Scientist: The target is a Nudix hydrolase domain-containing protein, and the chain may be only one domain of it. The binder is an 82-residue minibinder.
Target sequence: MTHNSVMNSRNSVCVIVHDKSTDTIAAVHYAARNWSPHPAWTVPGGKAEPGEALDEAAARELKEETGLLVDPADLELVHVIHVEQGWDQAGQFVLFVFATDKWTGELTNTEPDKHLAARWVPAGHLPEPAFPTAAQALTAYRAGGPAFSRYGWVPTAA
Starting binder sequence: SVEEDIEEIEALMLAAPSDVTREEIERGLRVLFEEDRRARPIFRRAIREARAAGLSDEEIGRILHRVFADLNIMLLERERYN

Backbone model:
Amino acid sequence: MTHNSVMNSRNSVCVIVHDKSTDTIAAVHYAARNWSPHPAWTVPGGKAEPGEALDEAAARELKEETGLLVDPADLELVHVIHVEQGWDQAGQFVLFVFATDKWTGELTNTEPDKHLAARWVPAGHLPEPAFPTAAQALTAYRAGGPAFSRYGWVPTAA
Amino acid sequence: SVEEDIEEIEALMLAAPSDVTREEIERGLRVLFEEDRRARPIFRRAIREARAAGLSDEEIGRILHRVFADLNIMLLERERYN
Repeated sequence: MTHNSVMNSRNSVCVIVHDKSTDTIAAVHYAARNWSPHPAWTVPGGKAEPGEALDEAAARELKEETGLLVDPADLELVHVIHVEQGWDQAGQFVLFVFATDKWTGELTNTEPDKHLAARWVPAGHLPEPAFPTAAQALTAYRAGGPAFSRYGWVPTAA
Repeated sequence: SVEEDIEEIEALMLAAPSDVTREEIERGLRVLFEEDRRARPIFRRAIREARAAGLSDEEIGRILHRVFADLNIMLLERERYN
């Protein structure tokens, strides 16, 4: 067995599907660690796979988690978050935030072993508790400001 | 020691009302301490500061439940994205 001691930043994706007619977004209630009592709200997303383009990964994750279908060409990259969560090098990843207002299908909880719910929620903010990165992504999407931000990086200390 | 810290944190958390069981607290603390080297110092600092402020065990327990929840949510983010 090869230990994974070589650190690589993970390329990860999420997607804000925005129904502008109701001003809601597609959200999922993530509970992959069902032994933990603290599931959290987020937007559809996950890890990009080897050899997979990021927009295709976003569309794939959306379908896998909610059943919603989007053309990757309709996804707009709206923000990027470089995340550090205090873990060794394994705690670092880059989150690419895509958005679209074009989709087909009906929002469904298609991964019930990982999610407690899939639901349209007001676009103003996610229900709580939420993943901090999802809250930050949604805020950035709505504000339309800088394309890049950090989460979880601590200042260098003596 | 780690075991002494777990026992103290657990006792304080159980002093506050919560839906989280003793078993869930203990298992969660062990996972957090193994997966996030910053978790143990965070709990210790929270206890030290709360006691210096004169808070009761129940009030400290409420703070520790918030710390516990926040750290577990960060671990869920890691599992999803890393």

Scientist: Where does the binder sit?

Colleague: On a face built from strands and loops. The target offers S12, Y30, A40, T42, G45 to K47, F93 and L95 on strands, the loop from A31 to P39, the loop around Q85 to G91, and F131 to T133. Most binder contacts come from helix 4. There, F68, A69 and N72 lie against target H38, I73 and L76 reach target F131, E77 hydrogen-bonds to target Q85 and T133, R80 pairs with target E65, and Y81 rests among target S12, G46, F93, L95 and F131. Separately, binder R37 forms a salt bridge with target D88, and its neighbor R38 hydrogen-bonds to the backbone of target Q85. All of this, structures and binding calls alike, comes from prediction; none of it is measured.

Scientist: The first mutant is D36→N. What does D36 do?

Colleague: It sits in the loop after helix 2 and only grazes target Q85 and W87. With asparagine there, computed binding goes up, so N36 joins the parent. The new side chain hydrogen-bonds to the backbone of target Q85 and rests on target G86 and W87. Elsewhere, binder E24 gains target P37. A likely reason is charge: asparagine removes a negative charge close to target D88, which is also negative.

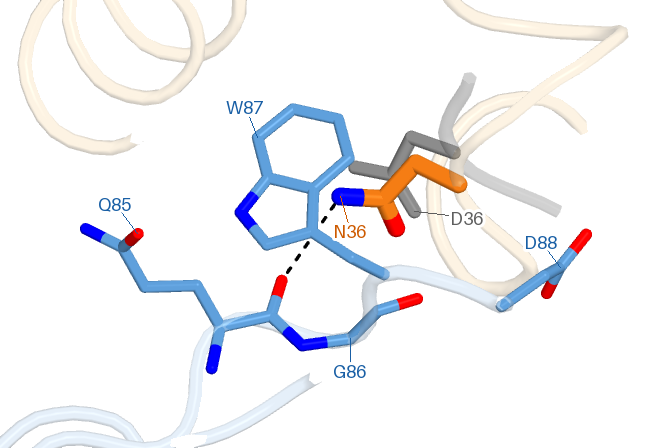
Close-up of D36→N, with the old side chain in gray, the new one in orange and target residues Q85, G86, W87 and D88 in blue. In every panel, a dashed line is a polar contact in that particular model; the text goes by what most predictions agree on, which may be fewer bonds.

Scientist: Next door, R37→H.

Colleague: In this parent, the R37 side chain forms a salt bridge with target E84 and hydrogen-bonds to the backbone of target G86 and W87. Its own backbone also bonds to target G86 and D88. The swap leaves computed binding about level, and the parent stays. H37 loses the E84 bridge but keeps its place on target G86 and its backbone bond to target D88, and adds a hydrogen bond to D88. Those remaining bonds probably make up for the lost charge pair.

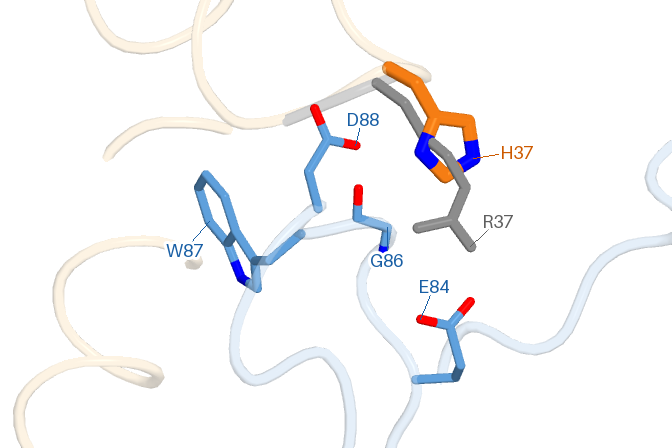
Close-up of R37→H with target residues E84, G86, W87 and D88.

Scientist: Then E34→A, at the end of helix 2.

Colleague: E34 has only marginal contact with target D88. The mutant is predicted to bind about as well as the parent, which is kept. A34 is no more engaged than the glutamate. The old side chain had little contact to lose, which probably explains the small effect.

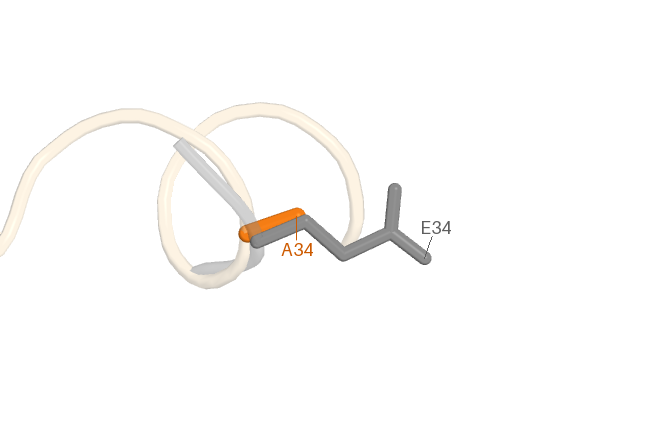
Close-up of E34→A, where no target residue is close enough to be drawn.

Scientist: What about E24→L, also on helix 2?

Colleague: E24 lies against target P37. Computed binding barely moves, so the glutamate stays. L24 meets target N34 and P37 only lightly. Binder N72 and L76 lose contacts with target S36, while binder E35 gains target W87. Proline offers no charge for the glutamate to pair with, so losing that charge is probably cheap.

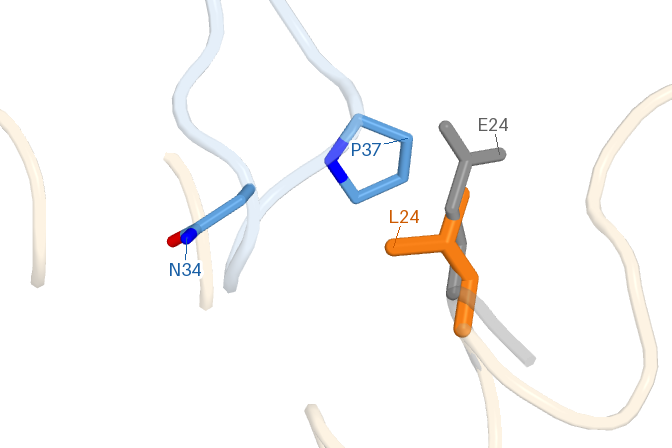
Close-up of E24→L with target residues N34 and P37.

Scientist: On helix 4 there is M74→Q.

Colleague: M74 rests on target Q85 and W87. The prediction comes out roughly even, and the parent is unchanged. Q74 makes only glancing contact with target Q85 and Y151, and binder N36 loses target W87. Glutamine is similar in length to methionine, so a polar side chain of that size seems tolerable here.

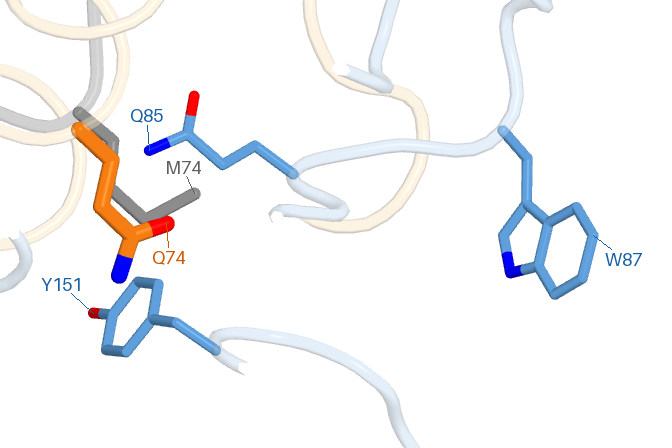
Close-up of M74→Q with target residues Q85, W87 and Y151.

Scientist: One turn along, E77→F.

Colleague: E77 hydrogen-bonds to target Q85 and T133, including the T133 backbone, and lies against target F131 and P132. With phenylalanine, computed binding drops sharply, and the parent keeps its glutamate. F77 does find greasy company in target V83, W87, F93, L95 and F131. The hydrogen bonds are gone, though, and binder E79 loses its backbone bond to target K47. The extra hydrophobic contact probably doesn't repay that polar loss.

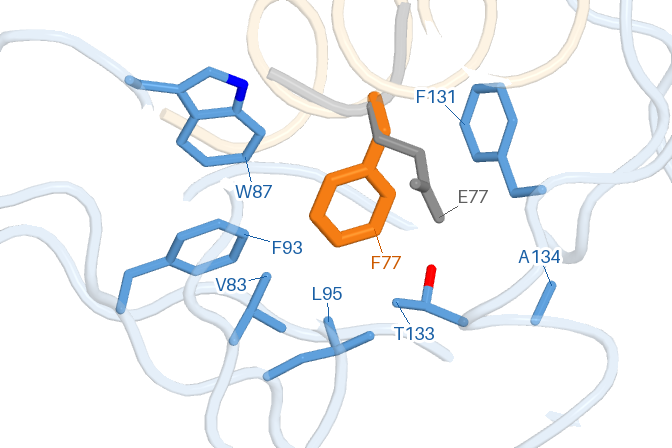
Close-up of E77→F with target residues V83, W87, F93, L95, F131, T133 and A134.

Scientist: Y81→H, near the end of the same helix?

Colleague: Y81 nestles against target S12, G45, G46, F93, L95 and F131, and its backbone bonds to target S12. The mutant is predicted to bind far worse, so Y81 remains. H81 holds on to target S12 and F93 but loses G45, G46, L95 and F131. A smaller, more polar ring probably fills this largely hydrophobic pocket poorly.

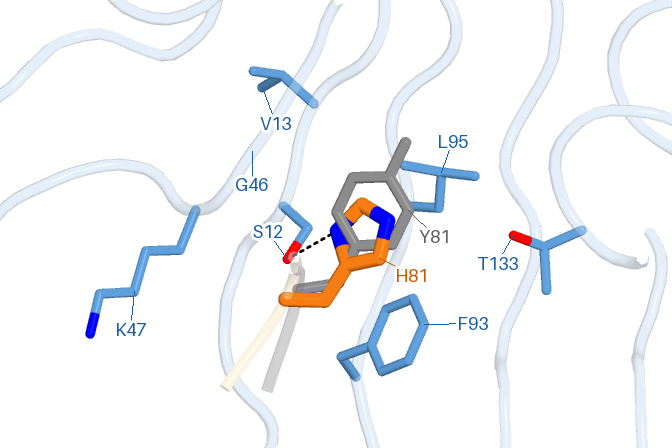
Close-up of Y81→H with target residues S12, V13, G46, K47, F93, L95 and T133.

Scientist: Back in the loop, R37→S.

Colleague: The old arginine is the one described before, bridging target E84 and bonding along target G86 to D88. Again there is no real change in computed binding, and the parent stands. S37 gives up the E84 bridge and the G86 contacts, yet keeps a backbone bond to target D88 and adds another hydrogen bond to it. As with histidine, the hold on D88 is probably enough.

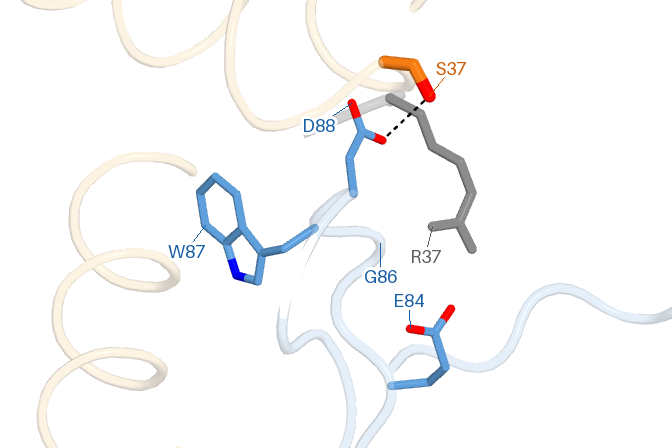
Close-up of R37→S with target residues E84, G86, W87 and D88.

Scientist: And A69→K on helix 4?

Colleague: A69 touches target H38. Lysine is predicted to bind about equally well, so alanine stays in the parent. K69 still lies on H38. Binder E35 gains target W87, while binder R38 loses target Q85. Beyond showing that lysine is tolerated, the contacts say little.

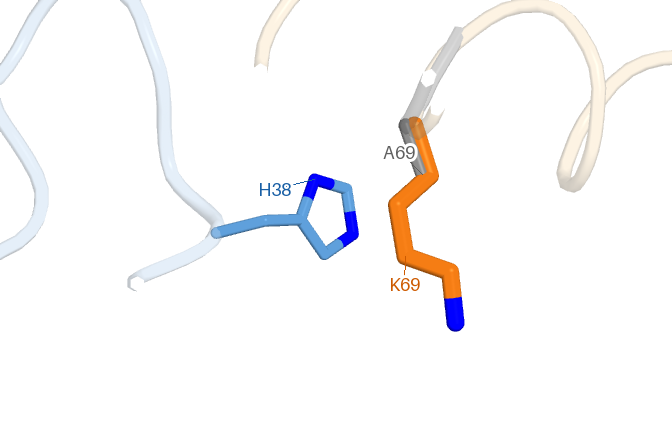
Close-up of A69→K with target residue H38.

Scientist: Its neighbor next, F68→A.

Colleague: F68 covers target P37 and H38. Computed binding goes down, and F68 is retained. A68 has no lasting contact with the target. Nearby, binder E24 loses target P37 and binder R27 loses its hydrogen bond to the backbone of target N34. Removing a large aromatic side chain probably leaves this edge of the interface underfilled.

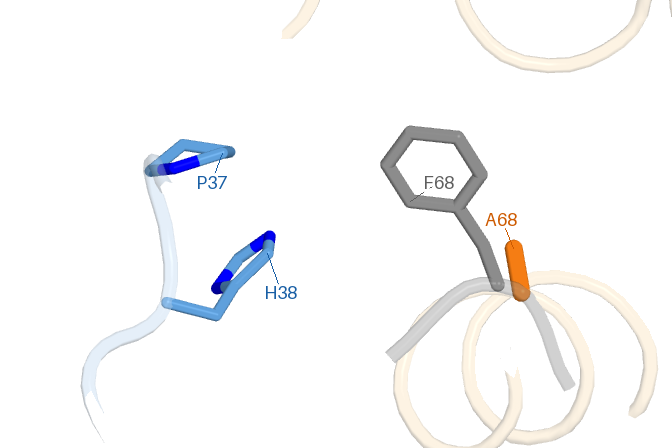
Close-up of F68→A with target residues P37 and H38.

Scientist: Position 36 again, this time N36→L.

Colleague: N36 hydrogen-bonds to the backbone of target Q85 and sits on target G86 and W87. Leucine gives about the same prediction, so asparagine stays. L36 keeps G86 and W87 but has no bond to Q85, while binder R37 now pairs with target D88. Both side chains are uncharged, which fits the idea that avoiding a negative charge here matters more than that one hydrogen bond.

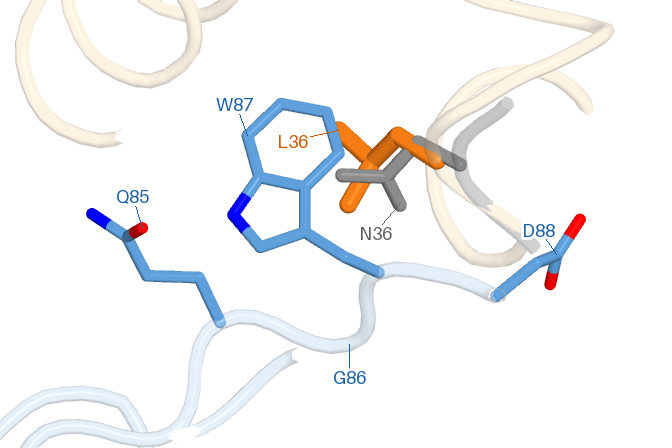
Close-up of N36→L with target residues Q85, G86, W87 and D88.

Scientist: The next mutant has two swaps, L75→F and E77→R.

Colleague: L75 packs between target W35 and W87, and E77 makes the hydrogen bonds to target Q85 and T133 described earlier. Together the swaps send computed binding down sharply, and neither is kept. The prediction doesn't settle on a trustworthy complex, so there are no new contacts to read. E77→F also fails badly alone, so losing the glutamate probably contributes. The share due to L75→F is unknown.

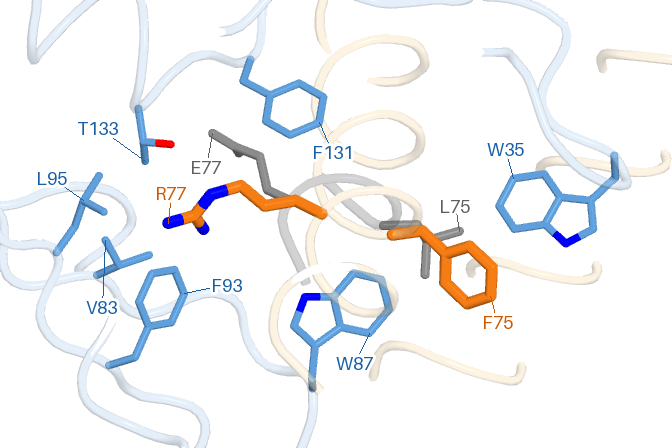
Close-up of L75→F and E77→R with target residues W35, V83, W87, F93, L95, F131 and T133.

Scientist: N72→H, then.

Colleague: N72 sits against target S36 and bonds to it through its backbone. Computed binding stays level, and the parent is unchanged. H72 preserves both contacts and adds a hydrogen bond to S36. Against that, binder E24 loses target P37 and binder L76 loses target S36, so gains and losses may simply cancel.

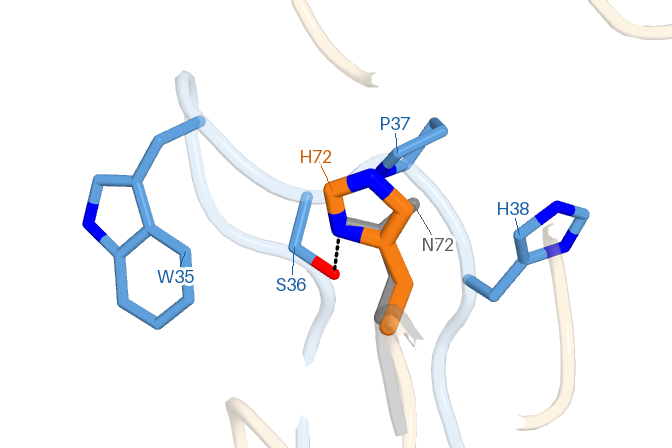
Close-up of N72→H with target residues W35, S36, P37 and H38.

Scientist: Position 34 returns as E34→K.

Colleague: The glutamate is still at the margin, just brushing target D88. This mutant is predicted to bind better, and K34 enters the parent. The lysine itself touches D88 no more firmly. Elsewhere the changes are mixed: binder E35 gains target W87, but binder F68 loses target P37. The contacts don't explain the gain directly. Attraction between a positive charge and the target's acidic D88 and E84 is a plausible reason, and alanine couldn't supply it.

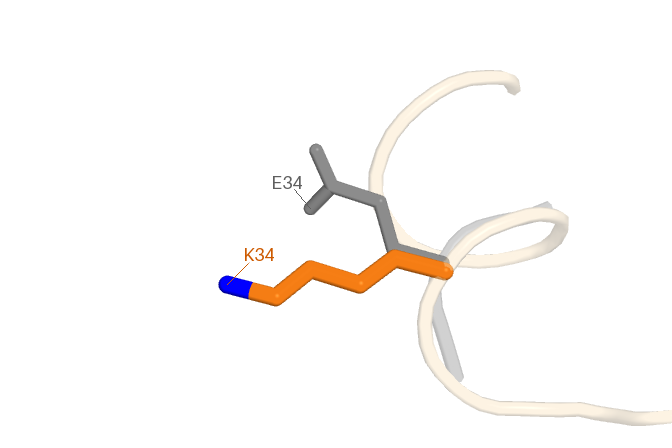
Close-up of E34→K, where no target residue is close enough to be drawn.

Scientist: Now A69→H in that new parent.

Colleague: A69 still lies on target H38. Computed binding goes down, so alanine remains. H69 keeps H38 and even adds target P129, so the contacts don't explain the loss.

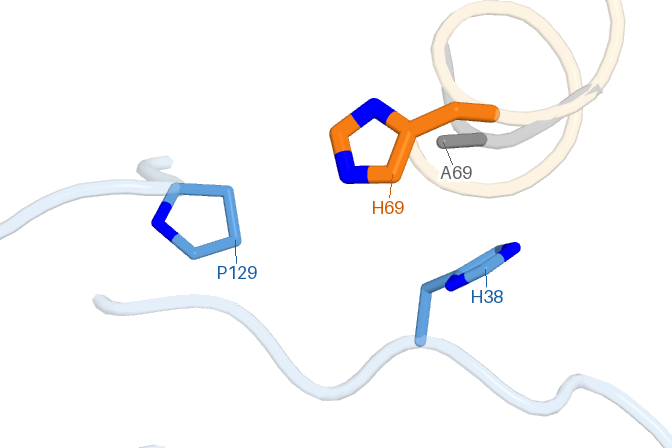
Close-up of A69→H with target residues H38 and P129.

Scientist: R80→M, further along helix 4?

Colleague: R80 lies across target Y30, T42, G45 and F131. Its side chain also hydrogen-bonds to the backbone of target V43 and G45, forms a salt bridge with target E65 and reaches target H115. The methionine mutant is predicted to bind worse, and R80 stays. M80 keeps all four packing partners but none of the polar links. Losing those probably accounts for the drop.

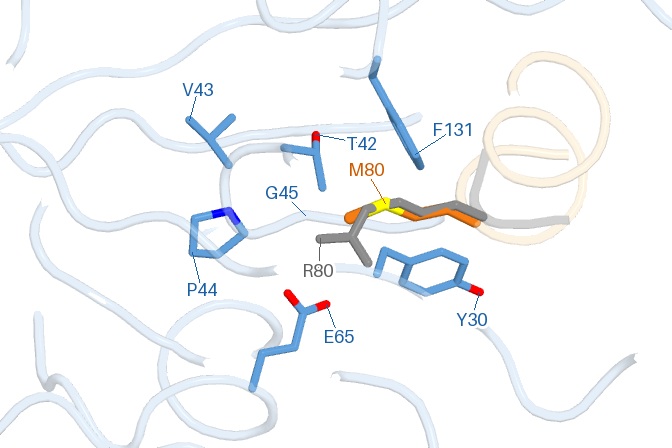
Close-up of R80→M with target residues Y30, T42, V43, P44, G45, E65 and F131.

Scientist: The following mutant pairs R80→M with N72→S.

Colleague: In this parent N72 lies on target H38, and R80 has the packing and polar links just listed. With both swaps, computed binding goes up, and S72 and M80 join the parent. S72 rests on target S36 and bonds to it through its backbone. M80 packs as before. Binder R27 regains its bond to the backbone of target N34, and binder F68 regains target P37. R80→M alone lowers the prediction, so the gain depends on having serine at 72, perhaps because it lets this end of the helix settle better. N72→S alone is untested.

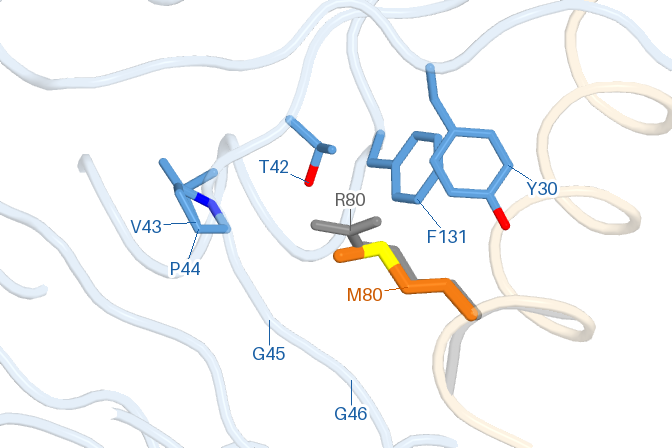
Close-up of R80→M with target residues Y30, T42, V43, P44, G45, G46 and F131.

Scientist: Another pair: V20→E and S72→L.

Colleague: V20, in a loop, touches target P37, and S72 holds target S36. The double mutant is predicted to bind far worse, and the parent stays. E20 hydrogen-bonds to target H38, while L72 moves onto target W35 and H38 and loses S36. Binder E24 and F68 both lose target P37. Leucine's bulk in place of a small serine may be part of the trouble, but the two swaps can't be separated.

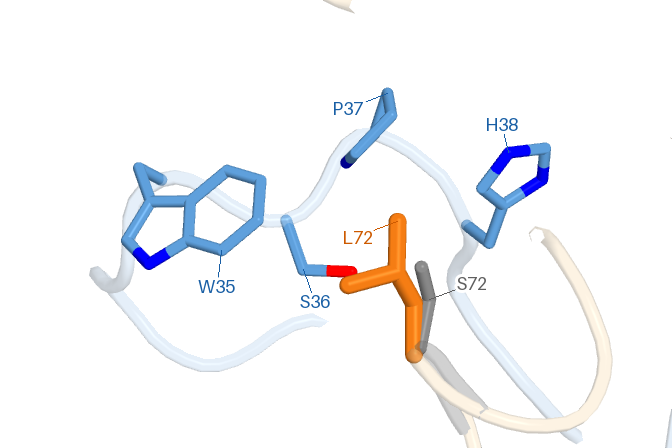
Close-up of S72→L with target residues W35, S36, P37 and H38.

Scientist: And R27→I together with F68→V?

Colleague: R27 hydrogen-bonds to the backbone of target N34, and F68 covers target P37 and H38. Computed binding falls steeply, and neither swap is kept. I27 and V68 both turn to target W35, leaving N34, P37 and H38. Binder L32 also loses target W87. F68→A alone weakens the prediction, so a smaller side chain at 68 is a likely contributor. R27→I has no test of its own.

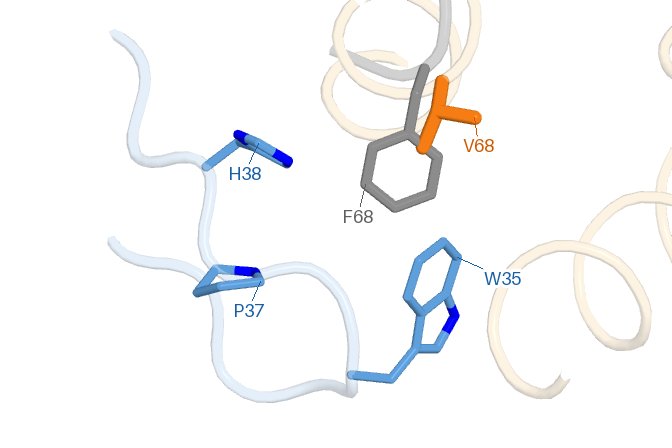
Close-up of F68→V with target residues W35, P37 and H38.

Scientist: Which design comes out on top?

Colleague: The last parent, which is the start plus E34→K, D36→N, N72→S and R80→M. It is predicted to bind far better than the start, with a confidently modelled interface. Whether it binds in reality is unknown.
Final binder sequence: SVEEDIEEIEALMLAAPSDVTREEIERGLRVLFKENRRARPIFRRAIREARAAGLSDEEIGRILHRVFADLSIMLLEREMYN

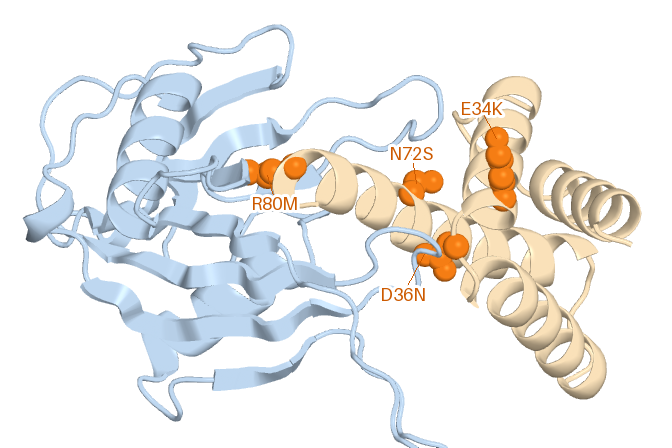
The whole final complex, with the target in pale blue, the binder in pale orange and the side chains that differ from the start as orange spheres.

Scientist: So what does this target want from a binder?

Colleague: The predictions favor a helix 4 that keeps a few demanding positions intact. Position 81 wants tyrosine's large aromatic ring among target G45, G46, F93, L95 and F131; histidine is a poor stand-in. Position 77 wants glutamate, hydrogen-bonded to target Q85 and T133. Phenylalanine there is costly, and arginine fails too, though only in a pair. Position 68 wants a big aromatic over target P37 and H38, since alanine weakens the prediction and valine appears in a failed pair.

Near target E84 and D88, the predictions favor shedding negative charge: an uncharged residue at 36, where asparagine and leucine do equally well, and lysine at 34, where alanine adds nothing. Position 37 is forgiving, as arginine, histidine and serine all keep a hold on D88. Positions 24 and 74 each tolerate the one swap tried.

Positions 72 and 80 are best read together. Serine at 72 with methionine at 80 is favored, but methionine without that serine is not. Histidine at 72 is neutral, and leucine there appears only in a failed pair. At 69, alanine or lysine is safer than histidine, for reasons the contacts don't show. Overall, avoid trading helix 4's specific hydrogen bonds for extra grease, and avoid shrinking its aromatics.